Designing an antibody Fv against an ANR family transcriptional regulator

The binder covers a mostly helical surface of an ANR family transcriptional regulator from Pasteurellaceae, where aromatic and aliphatic side chains lie among charged ones. The target shown may be one domain of the protein. All structures and outcomes here are computed, not measured, with each change judged from a model of the interface.

Target sequence: MKNQAYYDYADQAAELEKKQQYRDAALHWQLASGKAKKEINCEYATERSKFCNRMTVRPFRGEE

Starting Fv, heavy and light chains: VH: QVQLVQSGAEVKKPGASVKVSCRASGYNFAGYPLHWVRQAPGQGLEWMGWSLAYSGSTNYTQKFQGRVTLTTDTSINTAYMELSRLRPDDTAVYYCARLGLSPGHGLLIDPWGQGTLVTVSS VL: QSVLTQPPSASGSPGQSVTISCTGTSNDDFDDNYVSWYQHHPGKAPKLMIYENSKRPSGVPDRFSGSKSGNTASLTVSGLQAEDEADYYCNSLLKGLRLVFGGGTKLTVL

Co-folded model of the target and the binder:
Amino acid sequence: MKNQAYYDYADQAAELEKKQQYRDAALHWQLASGKAKKEINCEYATERSKFCNRMTVRPFRGEE
Amino acid sequence: QVQLVQSGAEVKKPGASVKVSCRASGYNFAGYPLHWVRQAPGQGLEWMGWSLAYSGSTNYTQKFQGRVTLTTDTSINTAYMELSRLRPDDTAVYYCARLGLSPGHGLLIDPWGQGTLVTVSS
Amino acid sequence: QSVLTQPPSASGSPGQSVTISCTGTSNDDFDDNYVSWYQHHPGKAPKLMIYENSKRPSGVPDRFSGSKSGNTASLTVSGLQAEDEADYYCNSLLKGLRLVFGGGTKLTVL
Repeated sequence: MKNQAYYDYADQAAELEKKQQYRDAALHWQLASGKAKKEINCEYATERSKFCNRMTVRPFRGEE
Repeated sequence: QVQLVQSGAEVKKPGASVKVSCRASGYNFAGYPLHWVRQAPGQGLEWMGWSLAYSGSTNYTQKFQGRVTLTTDTSINTAYMELSRLRPDDTAVYYCARLGLSPGHGLLIDPWGQGTLVTVSS
Repeated sequence: QSVLTQPPSASGSPGQSVTISCTGTSNDDFDDNYVSWYQHHPGKAPKLMIYENSKRPSGVPDRFSGSKSGNTASLTVSGLQAEDEADYYCNSLLKGLRLVFGGGTKLTVL
């Protein structure tokens, strides 16, 4: 259970992102990145967190 | 219905440039890396690079460094691949493809655009 | 740099199973290499068949299965049908979100 911490945080982050709850999504993607064992997962989660943070400030038009 | 729709086929002479467009719909275009992949006749799939619109970041394979330029226009959810100093061996079908997440949060490259044939003939 | 090696061809009769291998040439940690498989019919875009070594996207029949052990990934196509005749590519997602493709395997249904 705890050995799946990355996927648990990533699941929560992705769901929050779908709901356009970008502040919380960015936080959960950041938490996921800290638990990633695979470098590629860490890179992806980091990019997702940065994008979600960007959406809280000046969202891109036409995004749903 | 996530879609990537590319511009039409092009015929170019050696030394020219080509700019292929890829218009995205059904997802948050600015947030996902968009990859470019080509296939020359009788050959396999060849990765060229990616762009990430929200940050302006790009990554190019060494082979195309200096000849390829990937740009985006988030106002129309469109990515562009420009390849300069064309040679006959640049004749290929060029694809855009999204790096995204699937349910269960697996990384995948999907969807793909329909492809754009670029013919370079002397 | 990174190279993924596939057999150039494979074949089987209708109803049989065929396995296509994909072997990395670098000594990368297998935890950093997700392998995907694409089916490519001429004139169409590549279609994702397997991602993250063994997961199937919605709409891909369960007769397509994937696995990875050590530095070798495998795609198995069971219950071969004429429509499975295509080129098959493995692909790996590397550091920097970079991609590398195998050379492709032409699958012939006899």

Numbering is sequential along each chain, and binder residues are marked heavy or light. At the start, heavy CDR-H1 and CDR-H2 meet target Glu47, Arg48, Phe51 and Phe60. CDR-H3 reaches target Asp11, Trp29 and Tyr44, while the light chain gathers around target Ile40. Each round is compared with the working design, the best so far, which is initially the starting Fv.

Round 1. What happens when heavy G31L puts a branched side chain into CDR-H1? Prediction: the modelled interaction gets much weaker, and the replacement is dropped. Heavy Gly31 hydrogen-bonds through its backbone to target Arg48, whereas the leucine variant cannot be placed with confidence. Glycine's small size or backbone freedom may suit this spot.

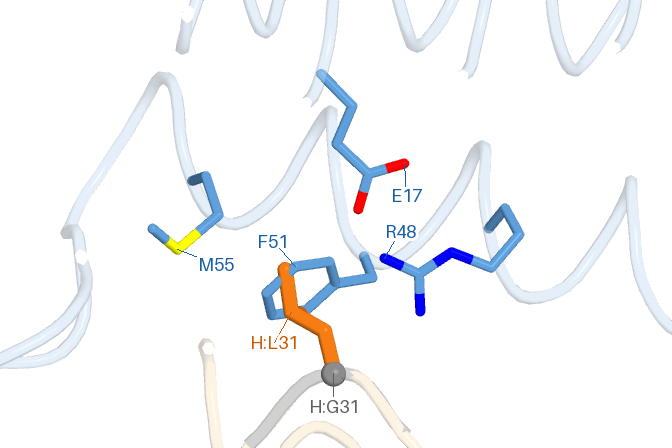
Heavy G31L is laid onto the earlier design's pose near target Glu17, Arg48, Phe51 and Met55, with the old side chain gray, the new one orange and target residues blue. Throughout, dashed lines are the polar contacts of just the one model drawn; the text counts only contacts that most of the models share.

Round 2. How does the design fare with heavy F29R, light D31E and light L94Y? Prediction: the set is computed to be unfavorable and is discarded. Heavy Phe29 has no stable target contact, light Asp31 grazes target Lys38, and light Leu94 grazes target Ile40. The variant has no reliable pose, and these sparse contacts do not explain the loss. Exchanging phenylalanine for a charged residue might disturb the loop itself, but no replacement is isolated.

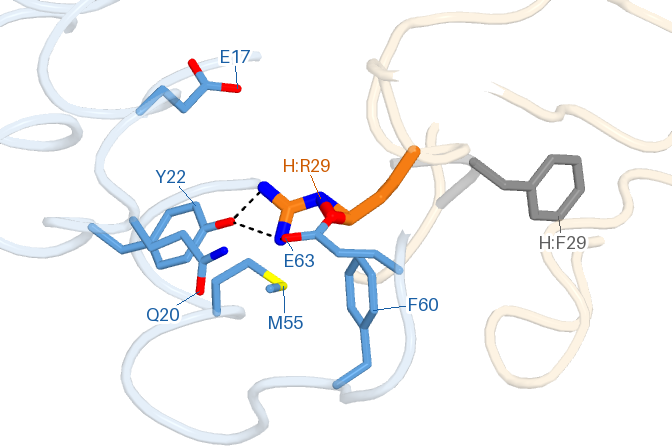
Heavy F29R is shown with target Glu17, Tyr22, Met55 and Phe60.

Round 3. What follows from pairing heavy G31T with light D31P? Prediction: the modelled interface deteriorates sharply, so neither is kept. No dependable pose remains to show the bond from heavy position 31 to target Arg48, or light position 31 brushing target Lys38. The result fits a preference for heavy Gly31, although proline's backbone restriction in CDR-L1 could also contribute.

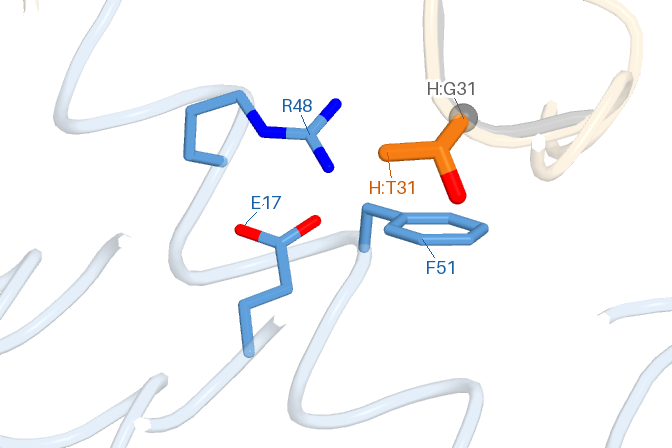
Heavy G31T is laid onto the earlier design's pose beside target Glu17, Arg48 and Phe51.

Round 4. What do light L94A and L97F do in CDR-L3? Prediction: the pair is strongly favored by the calculation, and both enter the working design. Light position 94 only skims target Ile40, whether leucine or alanine. Light Leu97 rests against target Ile40, and Phe97 keeps that contact while extending to target Glu43 and Tyr44. A broad ring covering more of this partly hydrophobic patch is a plausible cause, though the alanine's share is unknown.

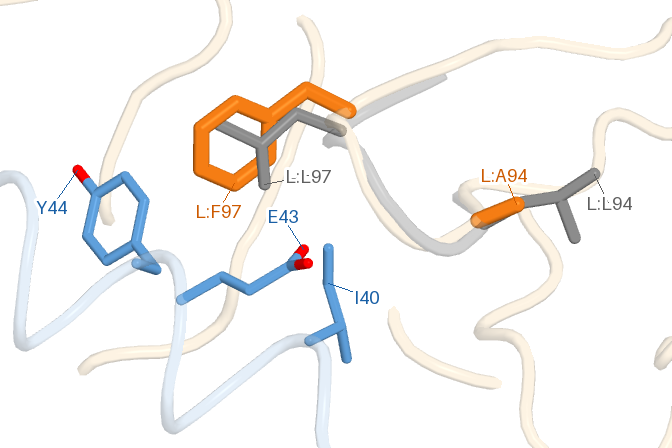
Light L97F and L94A are shown with target Ile40, Glu43 and Tyr44.

Round 5. How do heavy L52R, G100F and L107Y act together? Prediction: the modelled interaction weakens greatly, and all are set aside. In CDR-H2, heavy Arg52 keeps leucine's packing on target Glu47 and adds a salt bridge. In CDR-H3, however, heavy Phe100 and Tyr107 have no stable target contact, where Gly100 grazes target Tyr44 and Leu107 lies against it. The pose shifts, heavy Tyr32 loses its packing on target Arg48, and heavy Tyr54 loses its packing on target Glu47 and Arg54. Added bulk may displace the binder at a cost the salt bridge cannot repay.

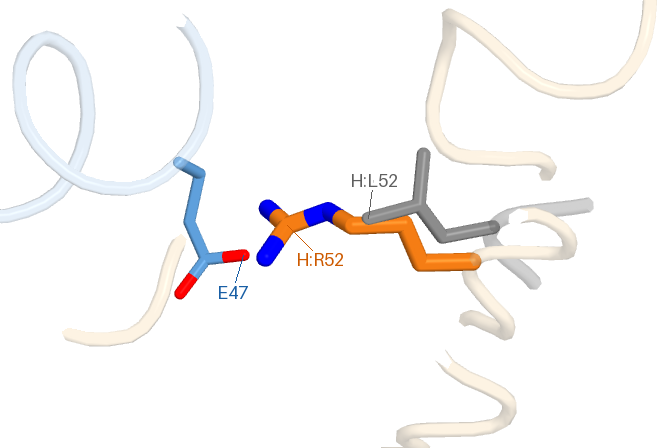
Heavy L52R is shown beside target Glu47.

Round 6. What is the effect of heavy Y27R, N28P and G100T? Prediction: the modelled interface is about as good as before, and the working design stands. Heavy position 27 trades a faint touch on target Glu63 for one on target Lys18. Heavy position 28 moves from target Phe51 to Glu63, and heavy Thr100 grazes target Tyr44 as glycine does. Heavy Leu101 gains a backbone hydrogen bond to target Tyr44, while heavy Tyr54 loses packing on target Glu47. These exchanges may cancel.

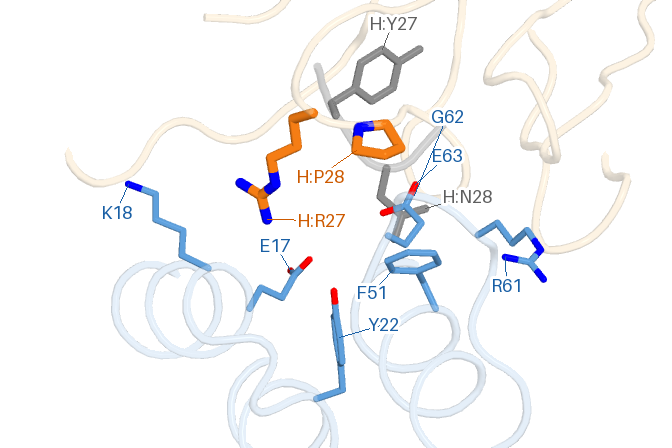
Heavy N28P and Y27R are shown with target Lys18, Phe51 and Glu63.

Round 7. Does a positive charge from heavy G26K matter in CDR-H1? Prediction: the calculation is essentially indifferent, and glycine stays. Heavy Gly26 brushes target Glu63, and lysine brushes both Glu63 and Glu64 without forming a salt bridge. These acidic residues end the target chain and may be too mobile or exposed to reward an opposite charge.

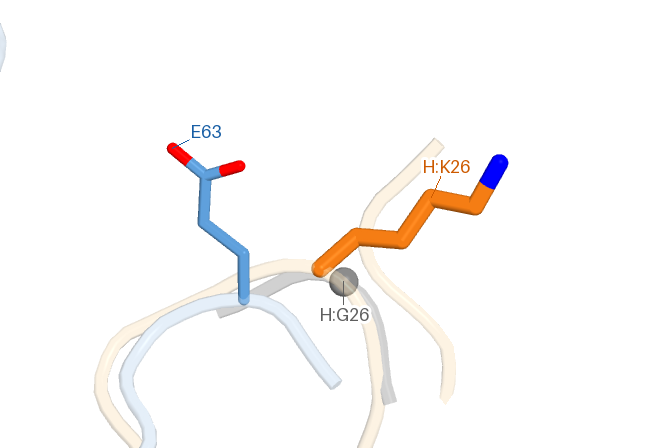
Heavy G26K is shown near target Glu63.

Round 8. What does heavy L101F change in CDR-H3? Prediction: the modelled interaction gets stronger, and phenylalanine joins the working design. Heavy Leu101 sits against target Trp29 and Tyr44. The ring keeps both, reaches target Tyr7, Ala10 and Ala14, and comes with a backbone hydrogen bond to target Tyr44. Nearby, heavy Pro103 gains packing on target Asp11 and Ala14, and the heavy Gly104 backbone bonds to Asp11 as heavy His105 stops packing there. This lone replacement earns the credit, probably by filling a hydrophobic recess between helices more fully.

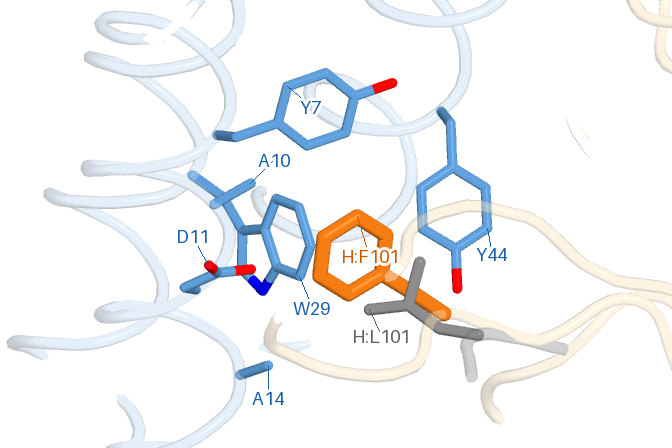
Heavy L101F is shown among target Tyr7, Ala10, Asp11, Ala14, Trp29 and Tyr44.

Round 9. How does CDR-H2 respond to heavy Y54P? Prediction: the replacement is disfavored by the calculation, so tyrosine remains. Heavy Tyr54 hydrogen-bonds to target Glu47 and lies against Glu47, Lys50, Phe51, Arg54 and Phe60. Proline retains only target Arg54. Heavy Ala30 takes over from heavy Asn28 on target Phe51, but that apparently cannot make up for losing a broad ring with a hydrogen-bonding hydroxyl.

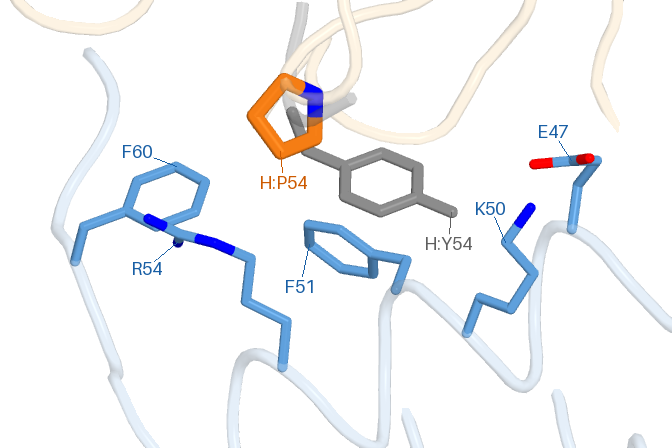
Heavy Y54P is shown with target Glu47, Lys50, Phe51, Arg54 and Phe60.

Round 10. What does arginine bring in heavy G26R? Prediction: the modelled interaction hardly changes, and the replacement is not adopted. Like glycine, heavy Arg26 only skims target Glu63. A new hydrogen bond from heavy Asn28 to target Tyr22 brings no clear benefit. As with lysine, positive charge seems to find no firm partner here.

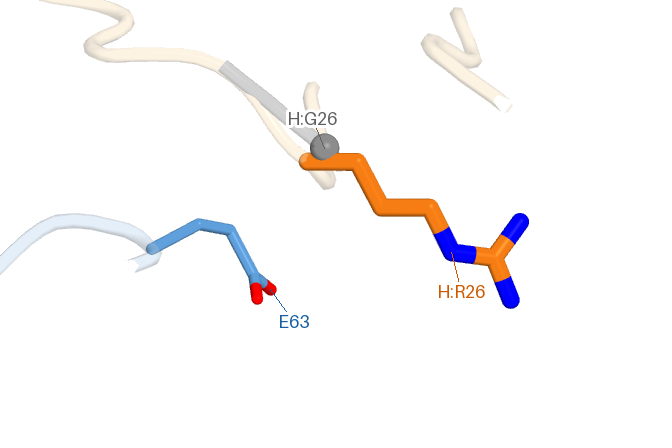
Heavy G26R is shown near target Glu63.

Round 11. What comes of heavy N28I with light L99A? Prediction: the pair is computed to be roughly neutral and is not carried forward. Heavy Ile28 keeps asparagine's contact with target Phe51 and adds Met55, both reasonable partners for a nonpolar side chain. Light position 99 in CDR-L3 has no stable target contact in either form. The added packing may be worth little, or the alanine may offset it.

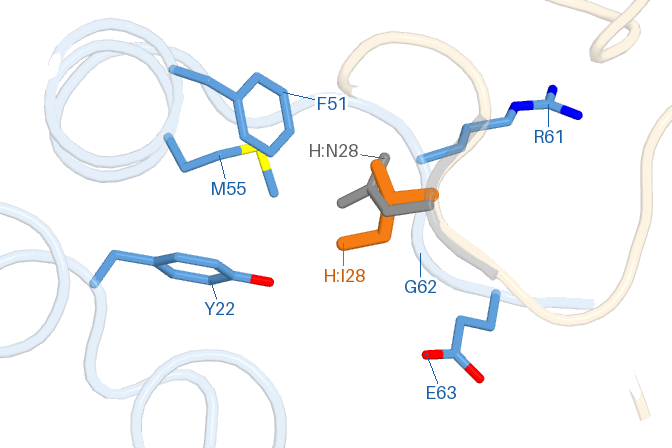
Heavy N28I is shown with target Tyr22, Phe51, Met55 and Glu63.

Round 12. How do heavy A30F, Y32W and P103K fare? Prediction: the modelled interface deteriorates, and the working design is unchanged. Heavy Phe30 extends alanine's contact with target Phe60 to Phe51, Arg54 and Met55. Heavy Trp32 stays on target Arg48 and adds Tyr44. Heavy Lys103 keeps target Asp11 and forms a salt bridge with Glu15, but gives up proline's packing on Ala14 and Glu15. Meanwhile heavy Asn28, Tyr54 and Phe101 lose target Phe51, Phe60 and Tyr7, respectively. The larger residues may gain contacts at their neighbours' expense, though none can be singled out.

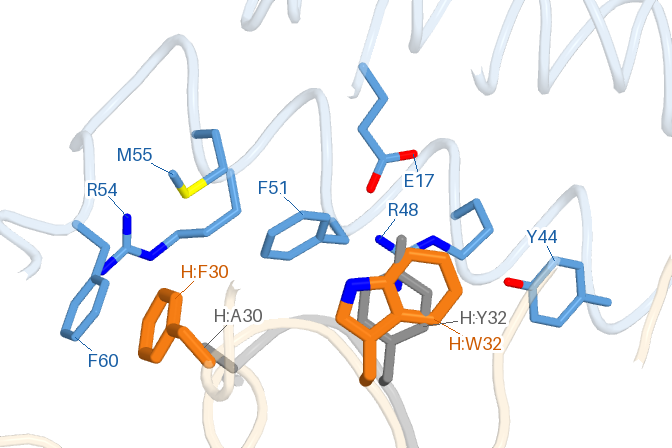
Heavy A30F and Y32W are shown with target Tyr44, Arg48, Phe51, Arg54, Met55 and Phe60.

Round 13. What happens with the flexible side chain of heavy G31M? Prediction: it is computed to be unfavorable, and glycine is retained. Heavy Met31 preserves the backbone bond to target Arg48 and adds packing on Glu17, Arg48 and Phe51. Yet heavy Asn28 leaves target Phe51, heavy Tyr54 leaves target Arg54, and heavy Phe101 loses its backbone bond to target Tyr44. A side chain here seems to unsettle the surrounding fit even when it finds partners.

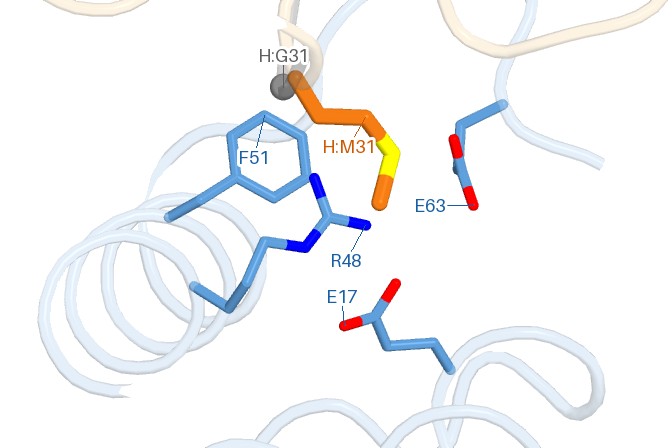
Heavy G31M is shown with target Glu17, Arg48 and Phe51.

Round 14. What is the result of heavy N28I, P33F and G100S? Prediction: the modelled interface improves, and all three pass into the working design. Heavy Ile28 rests on target Met55 in place of asparagine's Phe51. In CDR-H1, heavy Pro33 has no stable target contact, whereas Phe33 lies against target Tyr44 and Glu47. Heavy Ser100 still only grazes target Tyr44, and heavy Tyr54 gains a hydrogen bond to the backbone of target Phe51. The new ring is a plausible contributor, since heavy N28I belongs to a neutral pair in round 11, but it is not tested alone.

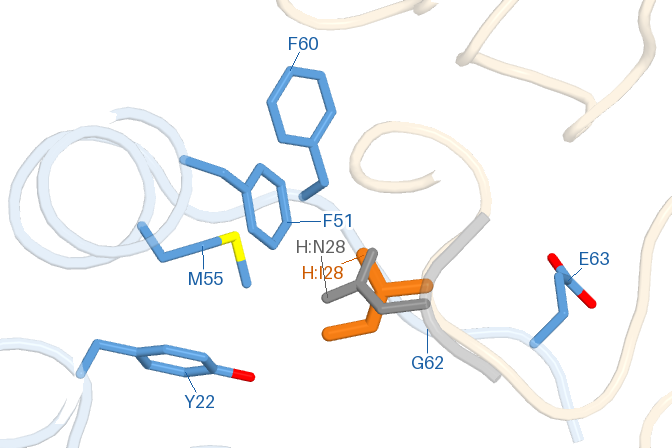
Heavy N28I is shown with target Tyr22, Phe51, Met55 and Phe60.

Round 15. How does CDR-H1 take heavy Y27L, G31I and Y32R? Prediction: the modelled interaction gets weaker, and the set is dropped. Heavy Leu27 loses tyrosine's faint touch on target Gly62 and Glu63. Heavy Ile31 keeps the backbone bond to target Arg48 and adds Phe51. Heavy Tyr32 both packs against and hydrogen-bonds to target Arg48, while Arg32 forms a salt bridge with target Glu17 but puts positive charge beside Arg48. Heavy Ile28 also leaves target Met55. Charge repulsion and the loss of glycine could each contribute.

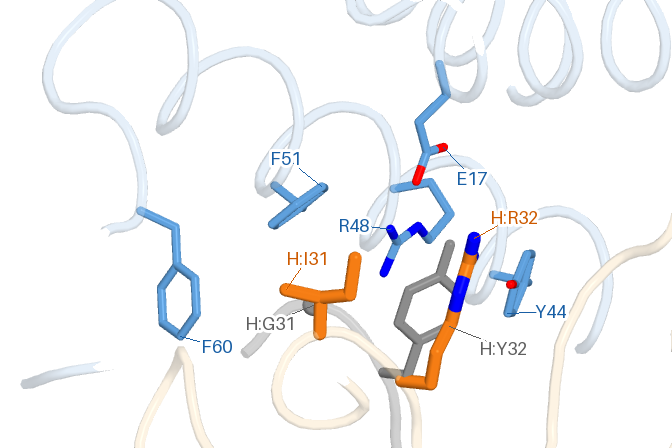
Heavy Y32R and G31I are shown with target Glu17, Tyr44, Arg48 and Phe51.

Round 16. What does the added hydroxyl of heavy F33Y do? Prediction: the calculation rates it about the same, and phenylalanine stays. Either ring lies against target Tyr44 and Glu47, and the hydroxyl gains no hydrogen bond to the target. The shared aromatic surface appears to be what this position supplies.

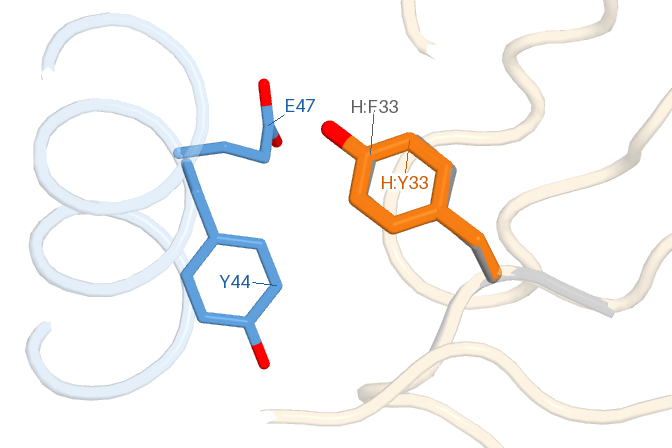
Heavy F33Y is shown with target Tyr44 and Glu47.

The best design overall comes from round 14 and carries heavy N28I, P33F, G100S and L101F with light L94A and L97F. Its interface is modelled with confidence and is computed to be far more favorable than the starting one.

Final Fv: VH: QVQLVQSGAEVKKPGASVKVSCRASGYIFAGYFLHWVRQAPGQGLEWMGWSLAYSGSTNYTQKFQGRVTLTTDTSINTAYMELSRLRPDDTAVYYCARLSFSPGHGLLIDPWGQGTLVTVSS VL: QSVLTQPPSASGSPGQSVTISCTGTSNDDFDDNYVSWYQHHPGKAPKLMIYENSKRPSGVPDRFSGSKSGNTASLTVSGLQAEDEADYYCNSLAKGFRLVFGGGTKLTVL

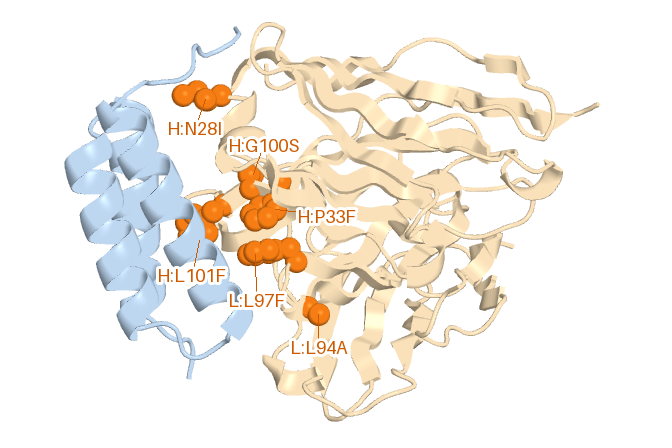
The whole final complex is shown with the target pale blue, the binder pale orange and side chains that differ from the start as orange spheres.

The predictions favor aromatic and nonpolar packing around target Tyr44. Heavy Phe101, which also reaches target Tyr7, Ala10, Ala14 and Trp29, has the most direct support. Light Phe97 and heavy Phe33 belong to favored combinations, and tyrosine serves about as well at heavy 33. Heavy Leu107 completes this cluster, while light Tyr34 and Leu93 cover target Ile40, although their contributions are not isolated.

The predictions also favor tyrosine over proline at heavy 54, against target Glu47 and Phe51, and glycine at heavy 31, beside its neighbour Tyr32 on target Arg48. They argue against adding a side chain at heavy 31 and, less directly, against positive charge at heavy 32 or extra bulk at heavy 100 and 107. Positive charge at heavy 26 brings no computed gain, and the variants with new salt bridges to target Glu15, Glu17 or Glu47 are all disfavored as they lose established packing.